# Exploring a minibinder's interface with a bacterial nucleotidyltransferase family protein

The target is a nucleotidyltransferase family protein from bacteria.

Target sequence: MNVFEEFGRLVKELEALKVRYALVGGVAMAFYAEPRFTRDIDLLVDSEDYEKTKGILERDGYFESVSPWKFGAARIELHRFLKVRDKDEMLIDILIARNEEVKRIIEESIEAESEEGKVRIANKKDLIWLKRLRDSKQDQADIEKLEYEEDR

Starting minibinder sequence: GILDRDVRVTIPFKEFEIEITILDGEVEVEINGEKVEDFKLVVHENVLEVLAPKDDQTLYTRLIFVGDEIDARVMPSKDDGKEELVPATVEWLN

Here is the predicted structure of the unmutated complex.
Amino acid sequence: MNVFEEFGRLVKELEALKVRYALVGGVAMAFYAEPRFTRDIDLLVDSEDYEKTKGILERDGYFESVSPWKFGAARIELHRFLKVRDKDEMLIDILIARNEEVKRIIEESIEAESEEGKVRIANKKDLIWLKRLRDSKQDQADIEKLEYEEDR
Amino acid sequence: GILDRDVRVTIPFKEFEIEITILDGEVEVEINGEKVEDFKLVVHENVLEVLAPKDDQTLYTRLIFVGDEIDARVMPSKDDGKEELVPATVEWLN
């Protein structure tokens, strides 16, 4: 499975159904800094649009992983979806925006161009904020790259 | 389905030894030799997932069955978001 093909298909369906979303995580990094390899798609989705998003994923052959995962003092609820063909797997994480602080990230998202079409991405400030909530080693490295570009 | 396969899968991960046993259609989970009573289980086609509490964290394990091969991935639920492919010892029980 190719992450960019899955990404393109997913975004087209989200746009067609007017889902309120913003791309976050590793794929979003490619729009702001030097691309890095990632196998995962991370999307922030308005809570009112979660069921539509789940329906899209299930029709595309994804099933919901054992859930939920929570972080950021329970501000972010994560629902992981898997698509598995033999030993090849694709993982899509849906982060649910329930409160206004998190929903604003979607409202303040920007439109960007990709090889797969137009897409909504979290703005740089909000991407940094999200990464600080999890604060993994990869998130720390990503933040450093994002802050370097901002200072220039 | 995969629940028809009597098997014991042992997965060393950091300070934990995770043992998932499928026997007679029932799934049992042990961590460091202690039975876990309150794990969550998802079975879908050739995928088995376990979310099991241990101490102050929760361990996520995903097993993917392809023929007689089983791939195991493990991650603490509050970790850095990276699953680790972990060598698993597979003991077929039938």
């Amino acid at each position: 499975m190719n992450v960019f093909e899955e990404f393109g298909r997913l975004v087209k369906e989200l746009e067609a159904l007017k889902v309120r979303y913003a791309l976050v995580g590793g794929v979003a990094m490619a729009f702001y800094a030097e691309p890095r390899f990632t196998r995962d798609i991370d999307l922030l989705v308005d809570s009112e649009d979660y069921e539509k998003t789940k329906g899209i994923l299930e029709r595309d052959g994804y099933f919901e992983s054992v859930s939920p995962w929570k972080f950021g003092a329970a501000r972010i609820e994560l629902h992981r979806f898997l698509k598995v063909r033999d030993k090849d797997e694709m993982l899509i994480d849906i982060l649910i925006a329930r409160n206004e602080e998190v929903k604003r990230i979607i409202e303040e998202s920007i439109e960007a161009e990709s090889e797969e079409g137009k897409v909504r991405i979290a703005n740089k400030k909000d991407l940094i904020w999200l990464k600080r909530l999890r604060d993994s080693k990869q998130d720390q490295a990503d933040i450093e790259k994002l802050e370097y570009e901002e200072d220039r | 389905g995969i629940l028809d396969r009597d098997v014991r899968v042992t997965i060393p991960f950091k300070e934990f030894e995770i043992e998932i046993t499928i026997l007679d259609g029932e799934v049992e989970v042990e961590i460091n030799g202690e039975k876990v009573e309150d794990f969550k289980l998802v079975v879908h086609e050739n995928v088995l997932e376990v979310l099991a509490p241990k101490d102050d964290q929760t361990l996520y394990t995903r097993l993917i069955f392809v023929g007689d091969e089983i791939d195991a991935r493990v991650m603490p639920s509050k970790d850095d978001g990276k699953e680790e492919l972990v060598p698993a010892t597979v003991e077929w029980l039938n």

Nothing here is measured in a lab: all structures and effects on binding are computed predictions.

## Round 1: V66D and M75E

The binder's V66 rests against target D86 and K87, and its M75 against target W69. What do V66D and M75E together do to binding? Very little, according to the prediction, so the starting design stays.

Binder D66 keeps only the K87 contact, while E75 leaves the tryptophan for a salt bridge with target R80. The new charge pair may roughly offset the lost packing.

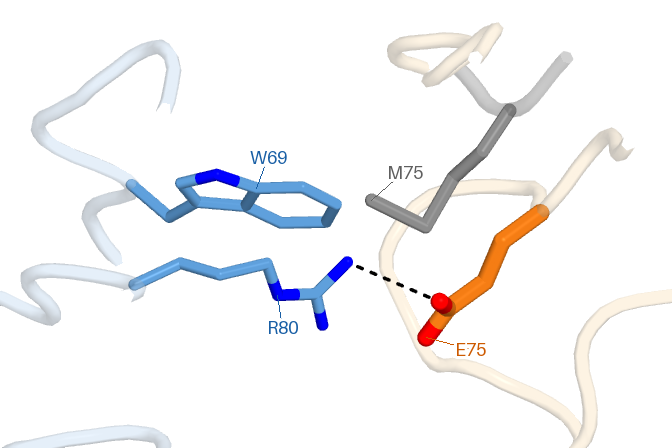
Binder M75E beside target W69 and R80, with the old side chain in gray, the new one in orange and target residues in blue. The close-ups each come from a single predicted structure, whose polar contacts are dashed; the text counts only contacts that most of the models share.

## Round 2: E69D and D80L

Binder E69 forms a salt bridge with target K87, and binder D80, in a loop, touches target S136. Do E69D and D80L push affinity up or down? Up, the model predicts, and this becomes the best design so far.

The shorter D69 only grazes K87 here, but L80 settles against target W69, L78 and R80. Binder N46 also gains a hydrogen bond to the backbone of target D86. Giving the loop a nonpolar side chain to bury is a plausible source of the gain, though neither replacement is tested alone.

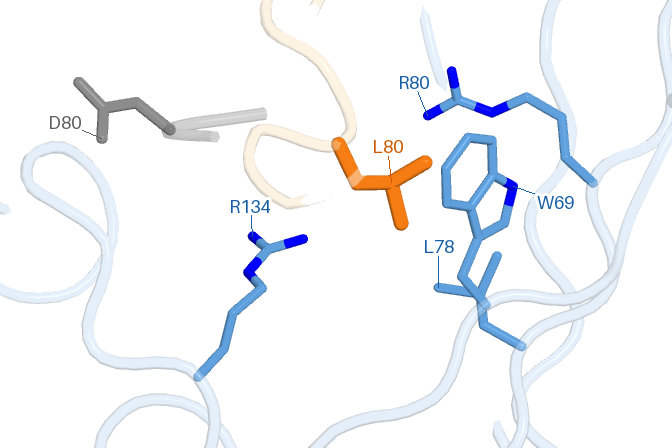
Binder D80L among target W69, L78, R80 and R134, with the old binder laid onto the new pose.

## Round 3: Y60I and L80Q

The binder's Y60 lies against target V66 and W69, and its L80 against target W69, L78 and R80. Is the pairing of Y60I and L80Q affinity-enhancing, affinity-reducing or neutral? It is predicted to be strongly affinity-reducing, and is dropped.

The model cannot place this variant reliably, so there are no new contacts to read. Removing an aromatic ring and making the leucine polar may strip too much packing from around target W69.

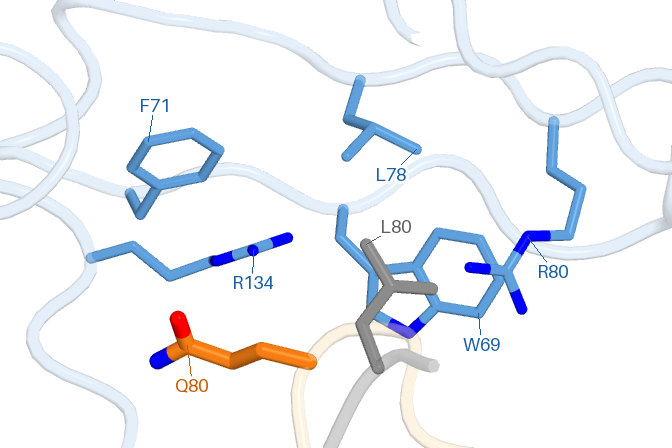
Binder L80Q with target W69, F71, L78, R80 and R134.

## Round 4: V66A and E83F

Binder V66 touches target D86 and K87, while the binder's loop residue E83 pairs with target R80. Does the variant with V66A and E83F retain less affinity than the best design so far? Yes, it is predicted to retain less, and it is set aside.

Binder A66 reaches only K87, and F83 finds no lasting partner. A salt bridge and some packing are given up for little in return, which probably explains the decline.

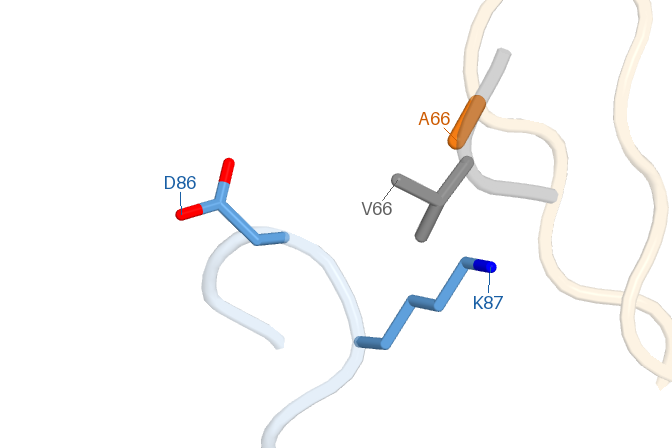
Binder V66A next to target D86 and K87.

## Round 5: I64G and L80F

The binder's I64 meets target V84 from strand 7, and its L80 sits against target W69, L78 and R80. What's the verdict on I64G with L80F? Unfavourable, with far weaker predicted binding, so neither is kept.

No dependable bound structure emerges. Glycine removes the side chain that meets V84 and tends to destabilise strands, while phenylalanine may fit poorly in the leucine's place. Either could be responsible.

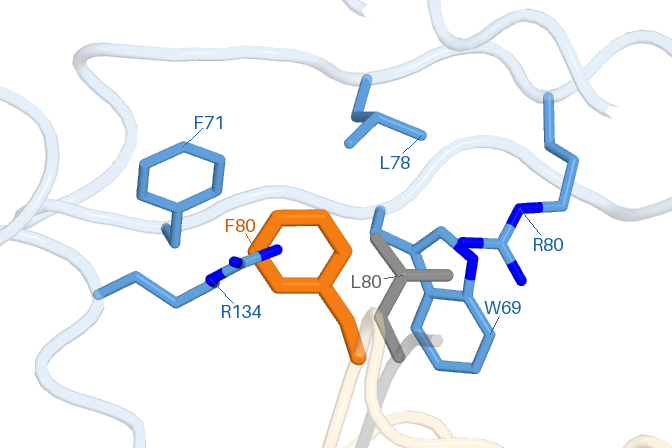
Binder L80F among target W69, F71, L78, R80 and R134.

## Round 6: I64Y and E83Y

Binder I64 contacts target V84, and binder E83 makes a salt bridge with target R80. Does binding get worse or better with I64Y and E83Y? Much worse, by the prediction, and the pair is discarded.

How this variant would sit on the target is uncertain. Tyrosine may be too bulky at binder position 64, and at 83 it cannot supply a negative charge for the arginine.

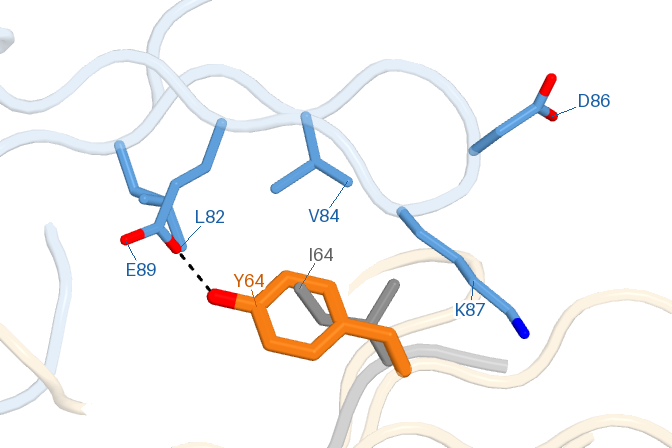
Binder I64Y with target L82, V84, D86, K87 and E89.

## Round 7: H44Y and L51F

The binder's H44 leans on target F63, and its L51 on target V66 and W69. What consequence do H44Y and L51F have for binding? Modelled binding becomes far weaker, so the round 2 design stands.

The model settles on no trustworthy arrangement. Both replacements enlarge side chains that already touch the target, so crowding is a reasonable guess.

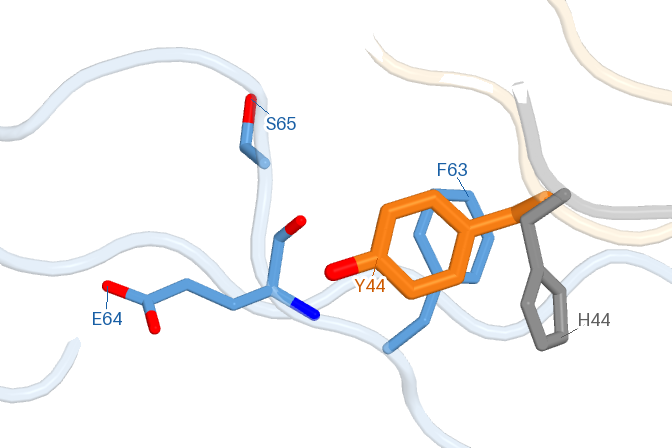
Binder H44Y near target F63, E64 and S65, with the variant laid onto the earlier design's pose.

## Round 8: K40V and V66H

Binder K40 only brushes target V66 and S67, while the binder's own V66 lies against target D86 and K87. Which way do K40V and V66H move affinity? Sharply down, in the prediction, and both are left behind.

With no reliable complex, contacts cannot explain the result. One possibility is that histidine's ring fits badly against the target loop that carries K87.

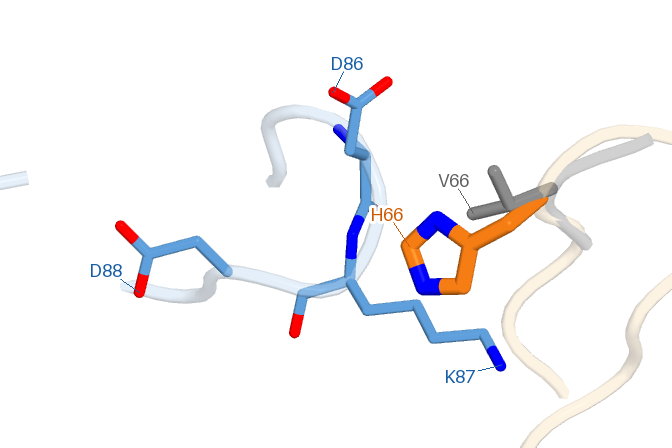
Binder V66H near target D86, K87 and D88, with the variant laid onto the earlier design's pose.

## Round 9: Y60L and M75Y

Binder Y60 and M75 both touch target W69, and Y60 also reaches target V66. Do Y60L and M75Y count as enhancing, reducing or neutral for affinity? The computed effect is a reduction, so they are not kept.

Binder L60 keeps both of the tyrosine's partners, but Y75 leaves W69 and forms a hydrogen bond with target E89. Binder N46 also loses its hydrogen bond to target D86. Thinner cover over the tryptophan may cost more than the new polar contact repays.

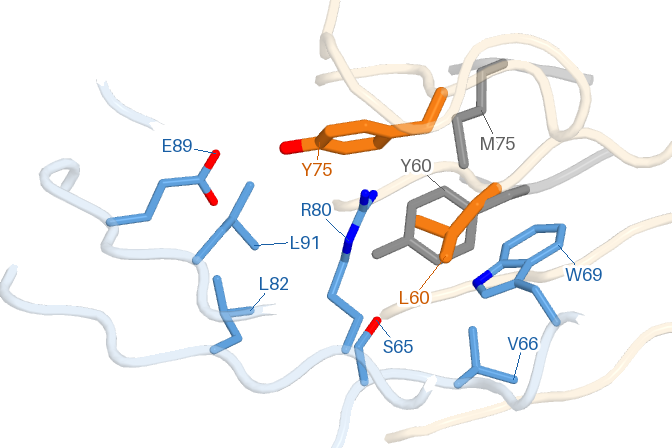
Binder Y60L and M75Y with target residues including V66, W69, R80 and E89.

## Round 10: Y60F and V66A

The binder's Y60 contacts target V66 and W69, and its V66 contacts target D86 and K87. Do Y60F and V66A leave less affinity than the best design so far has? Yes, far less is predicted, and the variant is dropped.

Its placement is too uncertain to yield contacts. V66A also appears in round 4, with a milder decline, which hints that losing the tyrosine's hydroxyl matters here. The accompanying replacements differ, however, so this is not a clean comparison.

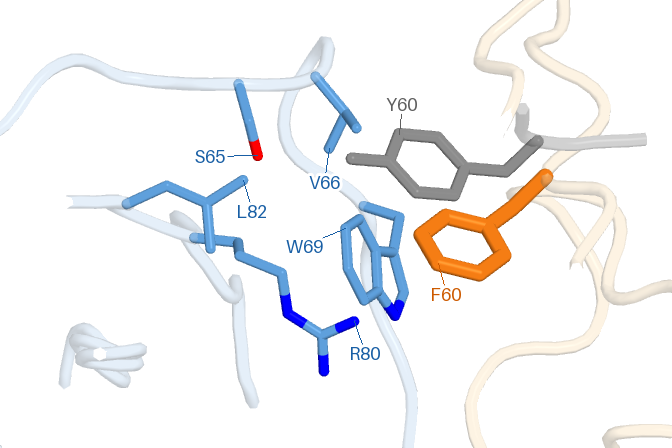
Binder Y60F with target S65, V66, W69, R80 and L82.

## Round 11: L41M and H44K

Binder L41 hardly reaches target V66, whereas binder H44 rests on target F63. How should we judge L41M with H44K? Unfavourably: predicted binding falls a long way, and neither goes forward.

The model offers no convincing bound geometry. Both variants that replace H44 fare badly, suggesting that histidine suits the space beside F63, although each carries a second change.

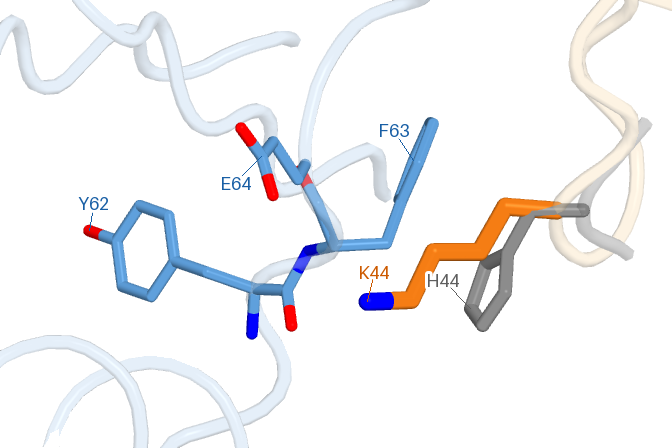
Binder H44K near target Y62, F63 and E64, with the variant laid onto the earlier design's pose.

## Round 12: K40D and Y60M

Binder K40 skims target V66 and S67, and binder Y60 presses against target V66 and W69. Is binding worse or better with K40D and Y60M? Better, the model predicts, and both join the best design so far.

Binder D40 makes only faint contact with target V66, and M60 holds on to W69. Binder R62 now touches target L82 and is no longer close to the like charge of target R80, though binder L80 loses some packing. Reduced repulsion may help, but the contacts do not show which replacement deserves the credit.

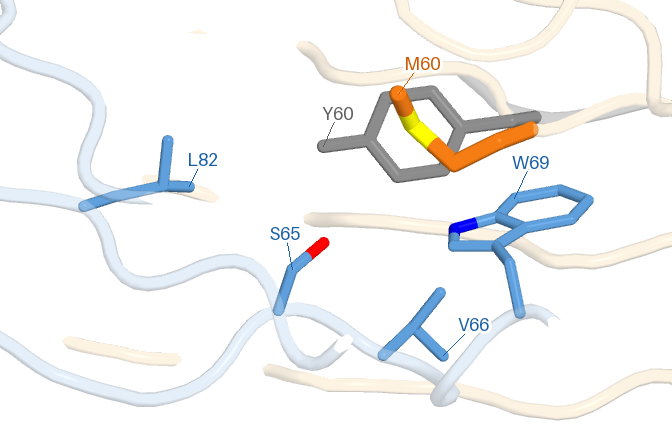
Binder Y60M beside target S65, V66, W69 and L82.

## Round 13: L41I and D71F

The binder's L41 and D71 now make only glancing contact, with target V66 and K87 respectively. What effect do L41I and D71F have on binding? Essentially none is predicted, so the round 12 design stays.

Binder I41 remains marginal, while F71 lies against K87. An aromatic ring can rest along a lysine's hydrocarbon stem, which may be worth about as much as the charge attraction it replaces.

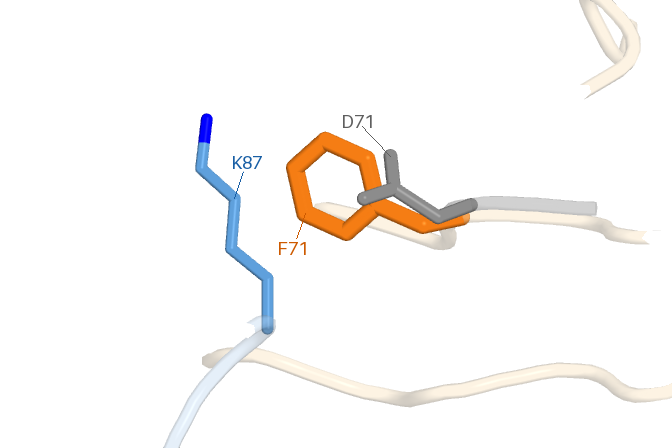
Binder D71F next to target K87.

## Round 14: R62M and I64M

On strand 7, binder R62 touches target L82 and forms a salt bridge with target E89, while binder I64 meets target V84. Do R62M and I64M raise or lower affinity? They lower predicted affinity greatly and are discarded.

No well-defined complex is found. Methionine cannot reproduce the arginine's salt bridge, and it lacks the branching that makes isoleucine so comfortable in a strand. Both losses may contribute.

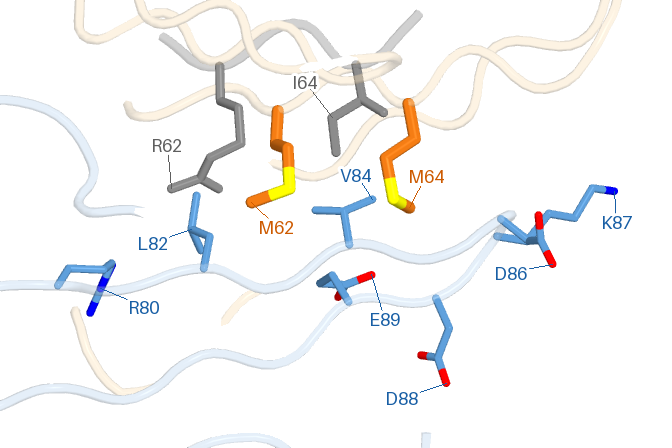
Binder R62M and I64M with target residues including R80, L82, V84 and E89.

## Round 15: N46H and V47I

The binder's loop residue N46 lightly touches target V84 and D86, and its neighbour V47 nestles against target F63 and V84. Is N46H with V47I affinity-enhancing, affinity-reducing or neutral? Affinity-reducing, as modelled, so the pair is set aside.

Binder H46 lies against V84 and D86 and forms a hydrogen bond to the D86 backbone, while I47 keeps both of the valine's partners. The interface looks fuller, so the contacts do not explain the decline.

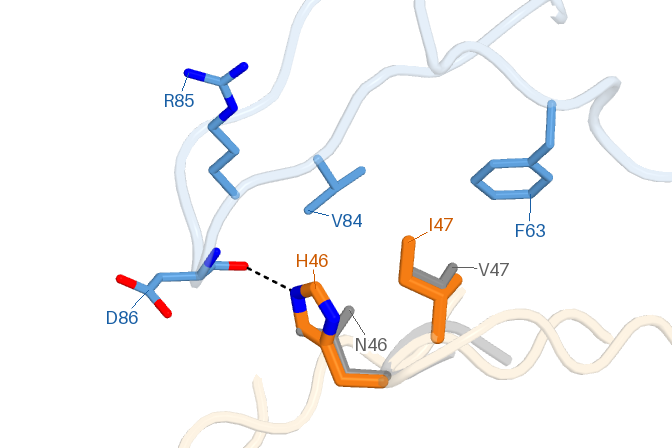
Binder N46H and V47I with target F63, V84, R85 and D86.

## Round 16: L51A and M60Y

Binder L51 touches target V66 and W69, and binder M60, on the next strand, also touches W69. Does the variant with L51A and M60Y hold less affinity than the best design so far? No, it is predicted to hold more, and it takes over.

Binder A51 contacts only target V66, and the restored Y60 lies against W69. Trimming position 51 may give the tyrosine room, although the two effects are not separated. Binder R62 is near target R80 again, so that repulsion appears tolerable.

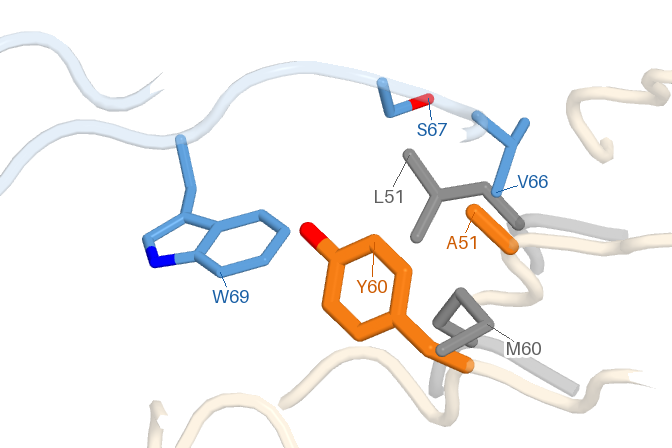
Binder L51A and M60Y beside target V66, S67 and W69.

## Round 17: V42R and Y60T

The binder's V42 sits against target F63 and V66, and its Y60 against target W69. What's the verdict on V42R with Y60T? Unfavourable, with weaker computed binding, so the round 16 design stays.

Binder R42 keeps target V66 and gains a hydrogen bond to the backbone of target E64, but leaves F63. The small T60 scarcely reaches W69. Looser contact with two aromatic rings probably outweighs the new bond.

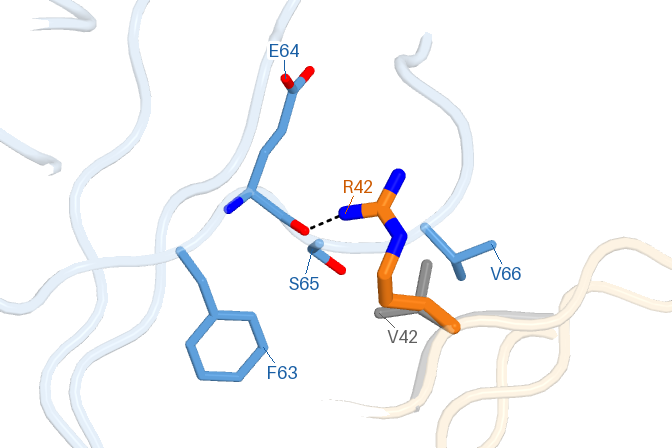
Binder V42R with target F63, E64, S65 and V66.

## Round 18: L41V and R62V

Binder L41 just grazes target V66, while binder R62 touches target L82 and pairs with target E89, close to target R80. Does binding get worse or better with L41V and R62V? Far worse, the model predicts, and neither is kept.

Binder V41 is as peripheral as the leucine, but V62 loses the L82 contact and the salt bridge, hardly reaching E89. Binder N46 also loses its hydrogen bond to target D86. Together with round 14, this points to the missing arginine as the likelier cause, without isolating it.

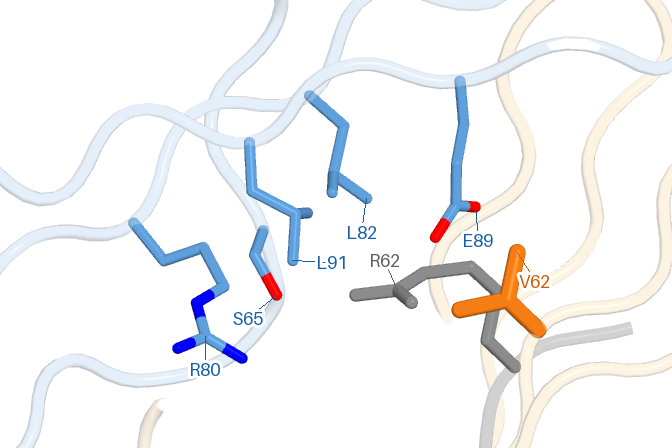
Binder R62V among target S65, R80, L82, E89 and L91.

## The final design

The overall best is the round 16 design. It carries K40D, L51A, E69D and D80L, with position 60 back at its original tyrosine.

Final sequence: GILDRDVRVTIPFKEFEIEITILDGEVEVEINGEKVEDFDLVVHENVLEVAAPKDDQTLYTRLIFVGDDIDARVMPSKDLGKEELVPATVEWLN

It is predicted to bind far better than the start, and its interface is modelled with confidence. In this complex, binder D40 forms a hydrogen bond with target S67, binder D69 makes a salt bridge with target K87, and binder L80 rests on target W69 and F71.

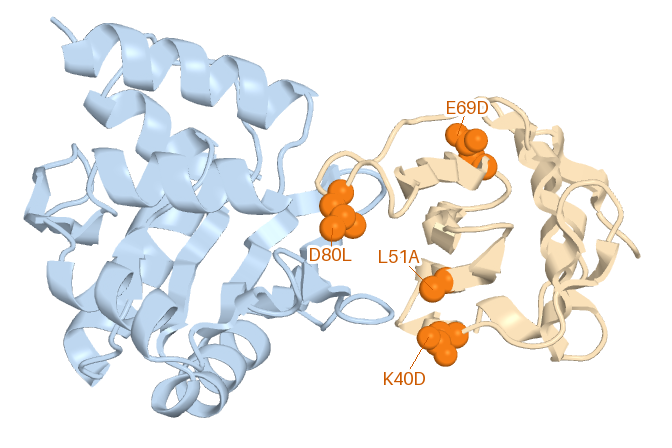
The whole final complex, with the target in pale blue, the binder in pale orange and the side chains that differ from the start as orange spheres.

## What this target wants from a binder

The predictions favor close nonpolar packing around target W69, supplied by binder Y60, M75 and L80. Position 60 does best with tyrosine or methionine, and the tyrosine does best alongside a small alanine at 51. Target F63, V66 and V84 are covered by modestly sized binder side chains: V42, H44, V47, A51 and I64.

They also favor complementary charges. Binder R62 and R73 pair with target E89, binder E83 with target R80, and binder D69 and D71 with target K87, although the charge at 71 appears negotiable. Binder D40, N46 and E49 add hydrogen bonds to the target's loops, and valine at binder position 66 fits against target D86 and K87.

Replacements always come in pairs here, so advice on any single position is an inference. With that caution, the predictions argue against removing the binder's R62 or E83, replacing its H44, I64 or L80, enlarging position 51, or putting alanine or histidine at 66. They also disfavor trading contact with the target's aromatic rings for an extra hydrogen bond.